The surface that this binder covers lies on the OLD protein-like TOPRIM domain-containing protein from Actinomycetes. It consists mainly of helices, where hydrophobic side chains sit among several arginines, and extends to a neighbouring strand. The binder is a 66-residue minibinder that lays two helices against it. All structures and binding outcomes here are computed predictions, with no measured affinities behind them.

Target sequence: MTDDGDARALILVEGISDRIALRTTAAARGRDLDADRVRIEPIGGAHAIGRYLRDLGPAAARLRVVGLCDRQEQWTFRAHLPADRYFVCDRDLEEELIRAVGVACVEELFAAERDLDRFHLFRSQPAWRGRPIEAQMHRFVRSSSRRNLRYAHLLAAAAARRDTRPGPLAALLDAV

Starting binder: DDESDSDASEFEQRLIELILELLRRSGSRNRSVEEEVELILDFIDNFDDFDGLEELLEALRARSRR

Predicted starting complex, target first:
């Protein structure tokens, strides 16, 4: 038995939305991350991984450390983690989730959250008119911290109910 | 709009620090993801600038030692 309060595995993510999506996906699988002594640590961006690992020091050798990053940050994670210890969302978490649940499901979630009228107003702007609806939804869910966190949960839960969870999230959870 | 982006990024970083401290102080390993989301969203809804965030972080650290 390891020390009380000691983690066995550490999942490094860029932000809080990543943590929420992973917790939601794990819960839907019946996985109790706390019982497995798995912690998810948002580090505040891919650029912070090197500092985070240095601050962890010798304790890092006792932990199974994995990471989740966006496509554009994969080379930063690669510089600090082995190839089988980081997982990549393409192009990012929100795009993976929107793709997993599909447009109709996203619209239903917007309606349930009283965001559908706001989304239609947003998508009618000249800069966004005519773009694929998935791109419009992707920008909309990222347009504030509140939406970003709320929809990370709602989209991950919807993906789980549809059994369409993004491959990187599933693979990461299998690795810890 | 570099200044706006810089302020937003700094605010996001402080918000992450606050949320991590909040989650540590809650101490519950049994907190559901739904409860965590609601806790975080409640904090986000009550913040509108750096000064409020910094004051809350200082208050949390001073009141509960770890």
């Amino acid at each position: 038995m390891t020390d009380d309060g000691d983690a066995r595995a550490l999942i490094l993510v860029e932000g809080i939305s990543d943590r929420i999506a992973l917790r939601t996906t794990a819960a839907a699988r019946g996985r109790d991350l706390d019982a497995d002594r798995v912690r998810i640590e948002p580090i505040g961006g891919a650029h912070a991984i090197g500092r985070y690992l240095r601050d962890l020091g010798p304790a890092a050798a006792r932990l199974r450390v994995v990471g989740l990053c966006d496509r554009q940050e994969q080379w930063t994670f690669r510089a600090h983690l082995p190839a089988d210890r980081y997982f990549v969302c393409d192009r990012d978490l929100e795009e993976e989730l929107i793709r997993a649940v599909g447009v109709a499901c996203v619209e239903e979630l917007f309606a349930a959250e009283r965001d559908l009228d706001r989304f239609h107003l947003f998508r009618s702007q000249p800069a966004w008119r005519g773009r694929p609806i998935e791109a419009q939804m992707h920008r909309f869910v990222r347009s504030s911290s509140r939406r970003n966190l709320r929809y990370a949960h709602l989209l991950a839960a919807a993906a789980a109910r549809r059994d369409t969870r993004p491959g990187p999230l599933a693979a990461l959870l299998d690795a810890v | 709009d570099d200044e706006s982006d810089s302020d937003a990024s700094e605010f996001e970083q402080r918000l992450i620090e606050l949320i991590l401290e909040l989650l540590r102080r809650s101490g519950s390993r049994n907190r559901s993801v739904e409860e965590e989301v609601e806790l975080i969203l409640d904090f986000i809804d009550n913040f509108d600038d750096f000064d409020g965030l910094e004051e809350l972080l200082e208050a949390l650290r001073a009141r509960s030692r770890r």

In the starting model, the binder's first helix touches target Ile16, Pro42 and Ser145. Its second helix brings Val33, Val37 and Leu41 against the target helices, while its Glu36, Glu38 and Asp45 form salt bridges with target arginines. This design is the first running best.

Problem 1. What does Leu20→Arg + Gly27→Arg + Leu41→Phe do to the starting binder?

Solution. Predicted affinity decreases, so the starting design stays. In the first helix, Arg20 keeps leucine's contact with target Pro42 and adds a hydrogen bond to its backbone, while Arg27 only grazes target Arg39. In the second, Phe41 retains target Arg146 and Arg150 but loses Leu149. The binder also shifts, and no single replacement can be blamed.

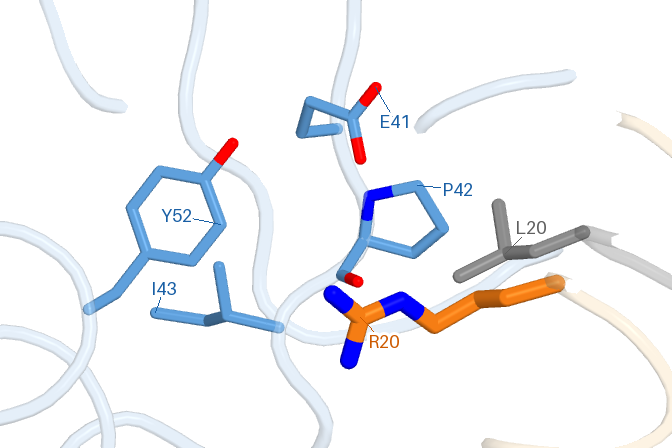
Leu20→Arg is shown with the old side chain in gray, the new one in orange, and target Glu41, Pro42, Ile43 and Tyr52 in blue. In every panel, a dashed line is a polar contact in that particular model; a bond that most other predictions lack is treated as absent in the text.

Problem 2. How does Leu20→Arg + Gly27→Arg + Arg31→Leu compare with the starting binder?

Solution. This mutant is predicted to bind far more tightly, and all three replacements enter the running best. Arg20 adds a salt bridge to target Glu41 and a hydrogen bond to the backbone of target Pro42. Where glycine has no lasting contact, Arg27 pairs with target Asp4 and lies against target Arg39 despite their like charges. Leu31, in the connecting loop, keeps the backbone hydrogen bond to target Arg23. Reaching the acidic residues plausibly helps, although this mutant cannot apportion the credit.

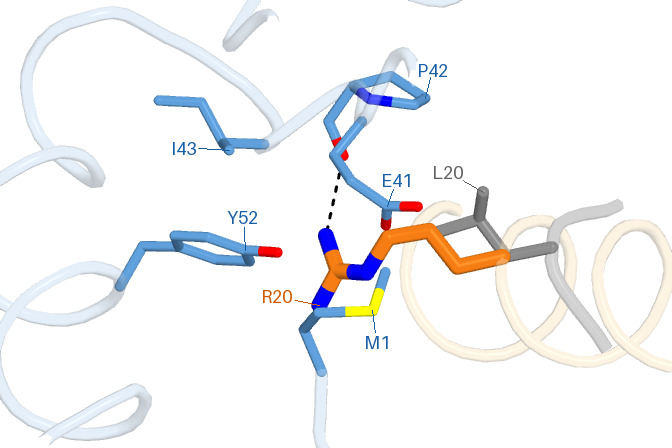
Leu20→Arg appears with target Met1, Glu41, Pro42, Ile43 and Tyr52.

Problem 3. What follows from Arg27→Leu + Ser32→Gly + Leu41→Met?

Solution. The mutant scores below the running best and is dropped. Leu27 gives up arginine's contacts with target Asp4 and Arg39. Gly32, like serine, only brushes target Arg23, and Met41 trades target Leu149 for Arg150 as the binder shifts. The lost charge or a more flexible loop could contribute, but the effects are entangled.

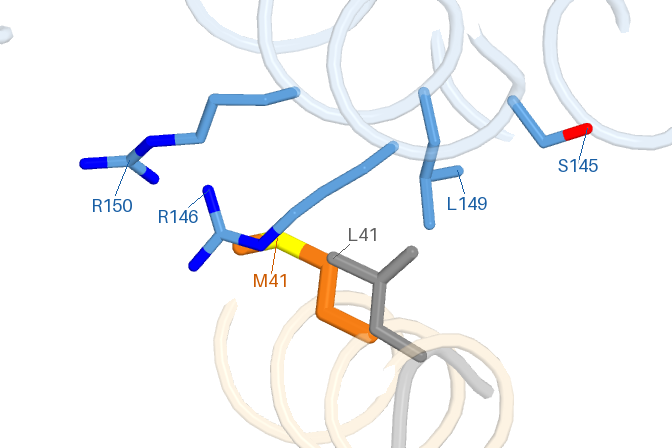
Leu41→Met is drawn with target Ser145, Arg146, Leu149 and Arg150.

Problem 4. How does Ile16→His, in the binder's first helix, fare?

Solution. Predicted affinity increases, and His16 joins the running best. The old isoleucine rests against target Ile16, Pro42, Ile43 and Gly44. Histidine keeps only Ile16 from that group but hydrogen-bonds to target Ser145, suggesting that a ring able both to pack and to make a polar bond suits this spot. The binder repositions: its Arg20 exchanges the Glu41 salt bridge and Pro42 hydrogen bond for packing against target Ile16, while its Val33 and Val37 regain target Thr24 and His153, respectively.

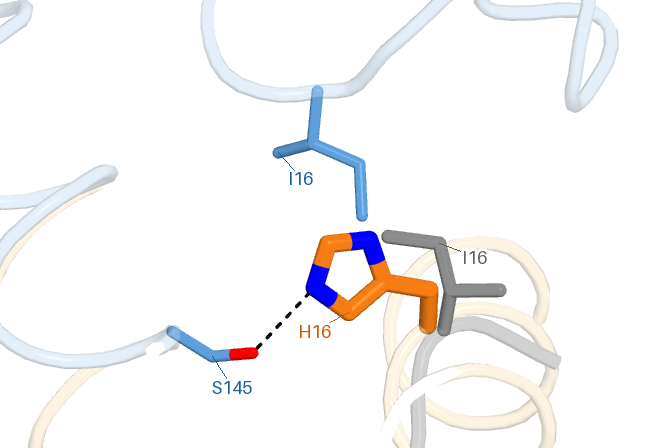
Ile16→His is shown with target Ile16 and Ser145, the old binder superimposed on the new pose.

Problem 5. What is the effect of Ile40→Leu in the second helix?

Solution. It is predicted to be harmful, so Ile40 stays. Isoleucine only skims target Ile16, Ile20 and Leu149, whereas leucine settles against Leu149, and binder Leu23 gains contact with target Arg19. These added contacts do not explain the decline.

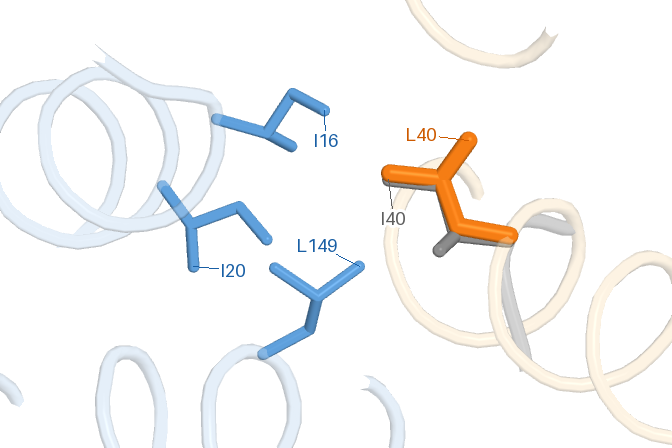
Ile40→Leu appears with target Ile16, Ile20 and Leu149.

Problem 6. What happens with Leu31→Glu in the connecting loop?

Solution. Predicted affinity decreases sharply, and the replacement is discarded. Leu31 bonds to target Arg23 through its backbone, but the mutant cannot be placed reliably on the target, leaving no new contacts to compare. An added acid is evidently not always favored near an arginine-rich surface.

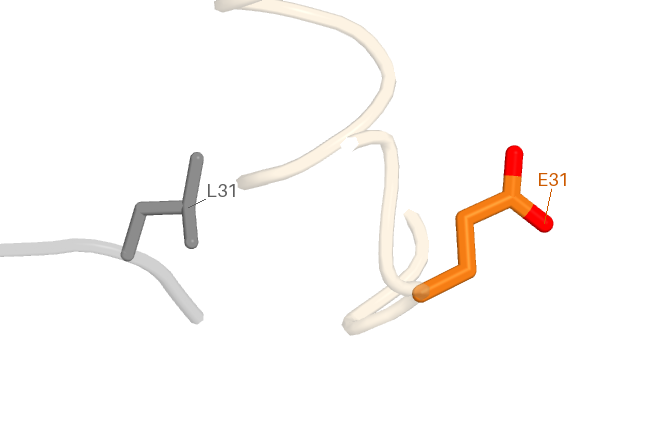
Leu31→Glu is shown with the mutant laid onto the earlier pose and no target residue near enough to draw.

Problem 7. How does Ser32→Thr, in the same loop, compare?

Solution. It is predicted to be neutral, and the running best keeps serine. Both small hydroxyl-bearing residues make only glancing contact with target Arg23. Binder Arg27 loses its salt bridge to target Asp4, which suggests that this particular pairing is dispensable.

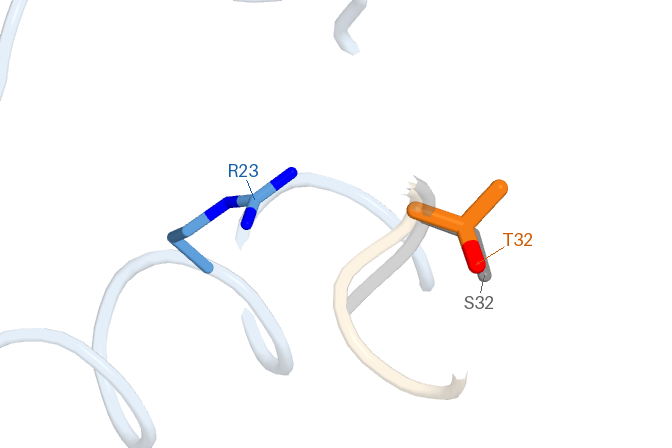
Ser32→Thr is drawn with target Arg23.

Problem 8. What does Leu31→Arg do?

Solution. Restoring the starting residue is predicted to be deleterious, so Leu31 remains. The backbone hydrogen bond to target Arg23 survives. Binder Arg27 loses target Asp4, but that also happens harmlessly with Ser32→Thr, so the contacts offer little explanation. Since leucine outperforms residues of either charge, it may help shape the loop.

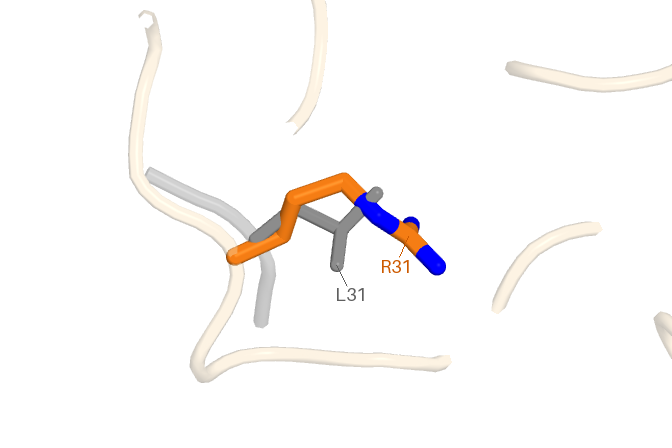
Leu31→Arg is shown with no target residue close enough to include.

Problem 9. Where does Leu23→Met + Ser32→Thr + Val33→Leu stand?

Solution. It scores far below the running best and is set aside. Met23 and Thr32 touch the target only lightly, like their predecessors. Leu33 keeps target Arg23 and Thr24 and adds His153, while binder Glu34 loses that histidine, Val37 loses target Ile20, and Arg27 loses target Asp4. Because Thr32 alone is neutral, suspicion falls on the other replacements, with the larger Leu33 perhaps displacing its neighbours.

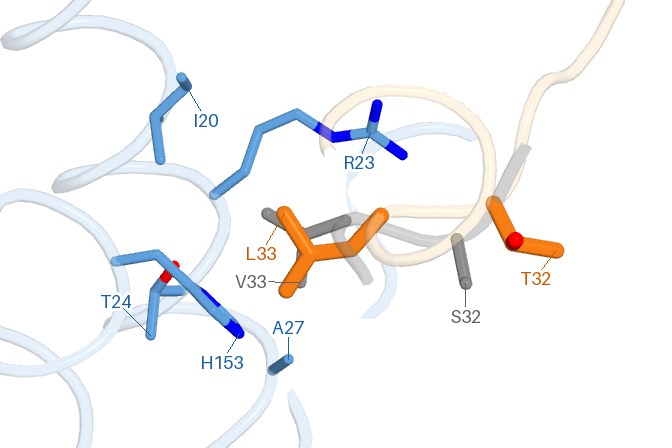
Val33→Leu + Ser32→Thr appears with target Ile20, Arg23, Thr24, Ala27 and His153.

Problem 10. What results from Leu23→Met + Val37→Leu + Leu41→Trp?

Solution. The mutant is predicted to bind much more weakly and is not kept. Met23 now rests against target Arg19 and Pro42, and Leu37 adds target Leu149 to valine's partners, Ile20 and His153. Trp41, like leucine, lies against target Arg146 and Arg150. However, the binder adopts a different pose. The extra bulk may not fit the previous arrangement, though no one replacement is isolated.

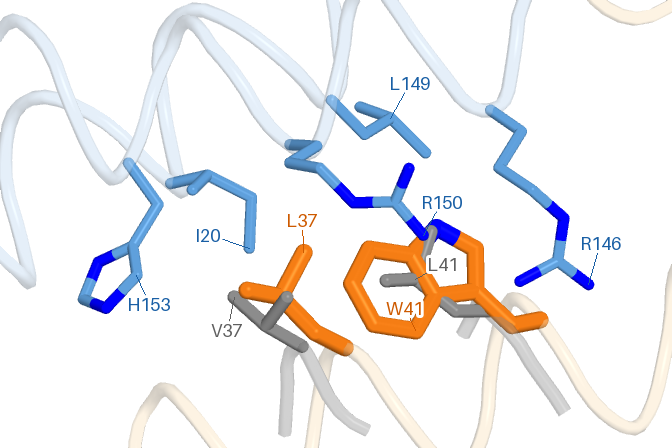
Val37→Leu + Leu41→Trp is shown with target Ile20, Arg146, Leu149, Arg150 and His153.

Problem 11. How does the binder respond to Glu12→Leu in its first helix?

Solution. Predicted affinity is essentially unchanged, and Glu12 stays. Leucine cannot make glutamate's hydrogen bond to target Ser145 and merely brushes it, while binder Arg27 switches from target Asp4 to Asp3. The lost bond seems to matter little, perhaps because binder His16 also engages Ser145.

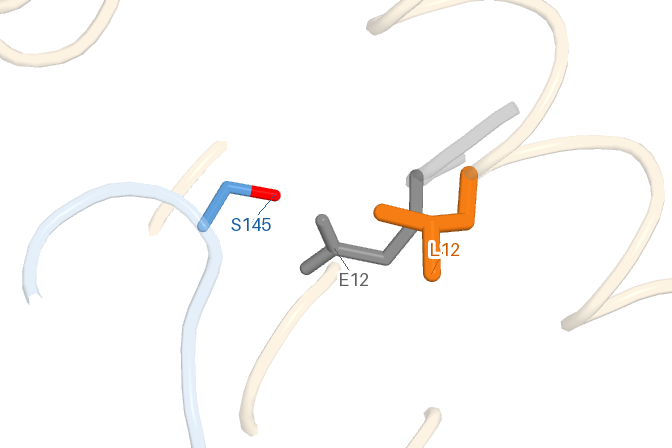
Glu12→Leu is drawn with target Ser145.

Problem 12. What comes of Leu39→Ala + Leu41→Glu + Asp48→Arg?

Solution. The combination is predicted to be strongly deleterious and is dropped. Glu41 still touches target Arg146 and replaces leucine's packing against target Arg150 with a salt bridge, and the binder shifts. Binder positions 39 and 48 have no persistent target contact before or after. Stripping water from glutamate may cost more than the bridge returns, or the other replacements may disturb the binder's own fold.

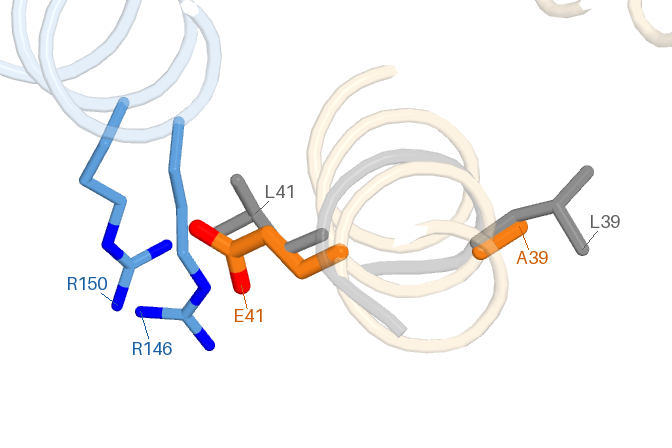
Leu41→Glu + Leu39→Ala appears with target Arg146 and Arg150.

Problem 13. What does Arg27→Leu do on its own?

Solution. This mutant is predicted to bind more weakly, so Arg27 is retained. In the running best, arginine forms salt bridges with target Asp4 and Glu41 and lies against target Arg39. Leucine keeps none of these contacts. The binder shifts, and new contacts, including a hydrogen bond from its Ser28 to target Arg19, do not compensate. A long, positive side chain therefore appears useful here despite the nearby like charge.

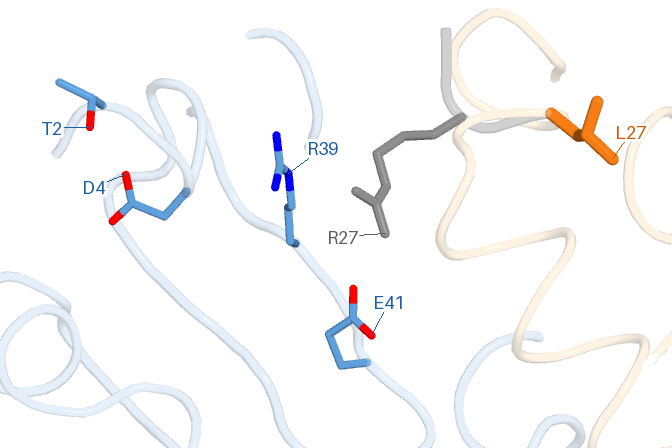
Arg27→Leu is shown with target Thr2, Asp4, Arg39 and Glu41.

Problem 14. How does Asp1→Ser + His16→Phe + Ile44→Ala fare?

Solution. It scores below the running best, which stands. Phe16 lacks the hydrogen bond to target Ser145 and contacts target Ile16, Pro42, Ile43 and Gly44, like the earlier isoleucine. The binder shifts, and its Arg20 recovers the bonds to target Glu41 and Pro42. Ala44 loses isoleucine's packing against target Ser145 and Arg146, while Ser1 gains only a faint contact with target Glu73. The losses at either binder position 16 or 44 could account for the result.

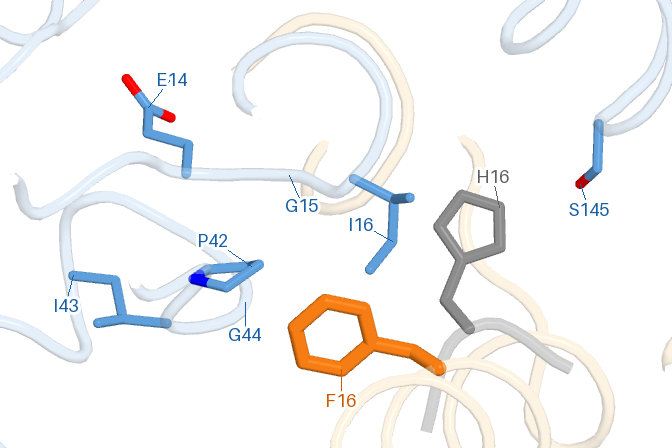
His16→Phe is drawn with target residues including Ile16, Pro42, Ile43, Gly44 and Ser145.

Problem 15. What is the effect of His16→Thr?

Solution. Predicted affinity decreases, and histidine stays. Threonine scarcely reaches target Ile16 and makes no hydrogen bond to target Ser145, and binder Arg20 also loses target Ile16. Polarity alone seems insufficient without histidine's reach.

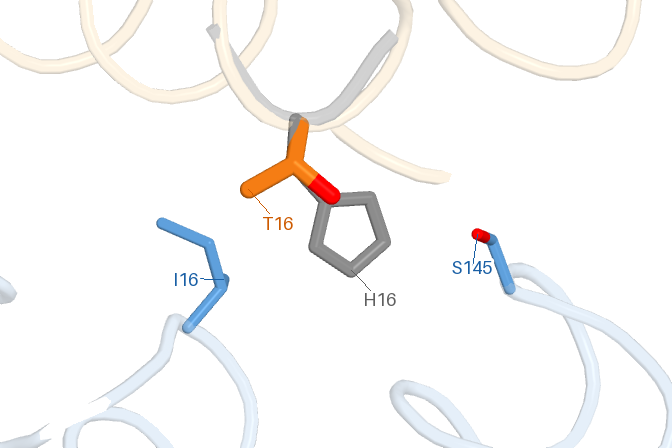
His16→Thr appears with target Ile16 and Ser145.

The overall best is the mutant from Problem 4, carrying Ile16→His + Leu20→Arg + Gly27→Arg + Arg31→Leu. It is predicted to bind far more tightly than the starting design, and its interface is modelled with confidence.

Final binder: DDESDSDASEFEQRLHELIRELLRRSRSRNLSVEEEVELILDFIDNFDDFDGLEELLEALRARSRR

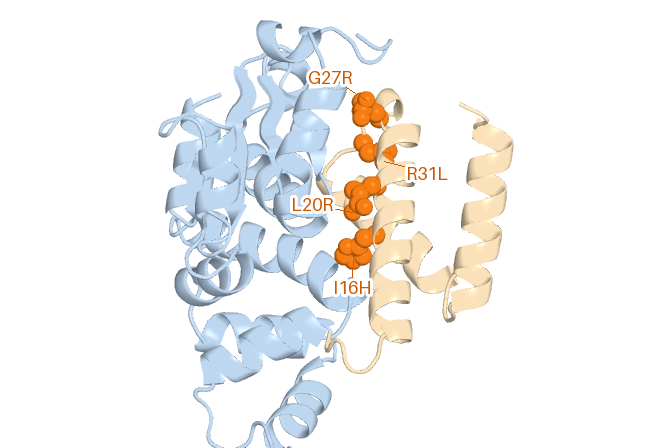
The whole final complex shows the target in pale blue, the binder in pale orange, and the side chains that differ from the start as orange spheres.

On the binder's first helix, the predictions favor histidine at 16, which spans target Ile16 and Ser145, and arginine at 27, which reaches target Asp4 and Glu41. Binder Ile19 and Arg20 also cover target Ile16, although neither is tested alone. In the loop, they favor leucine at 31 over glutamate or arginine. Leucine at 12 and threonine at 32 are each predicted to be harmless.

On the second helix, the favored design keeps aliphatic side chains: Val33 against target Arg23 and Thr24, Val37 against target Ile20 and His153, Leu41 against target Arg146 and Arg150, and Ile44 against target Ser145 and Arg146. Its Glu34 rests on target His153, and its Glu36 and Asp45 pair with target arginines, though these acids are never varied. The predictions argue against threonine at 16 and leucine at 27 or 40. With less certainty, since the evidence comes from combined replacements, they also discourage more bulk at 33, 37 or 41, an acid at 41, and a smaller side chain at 44.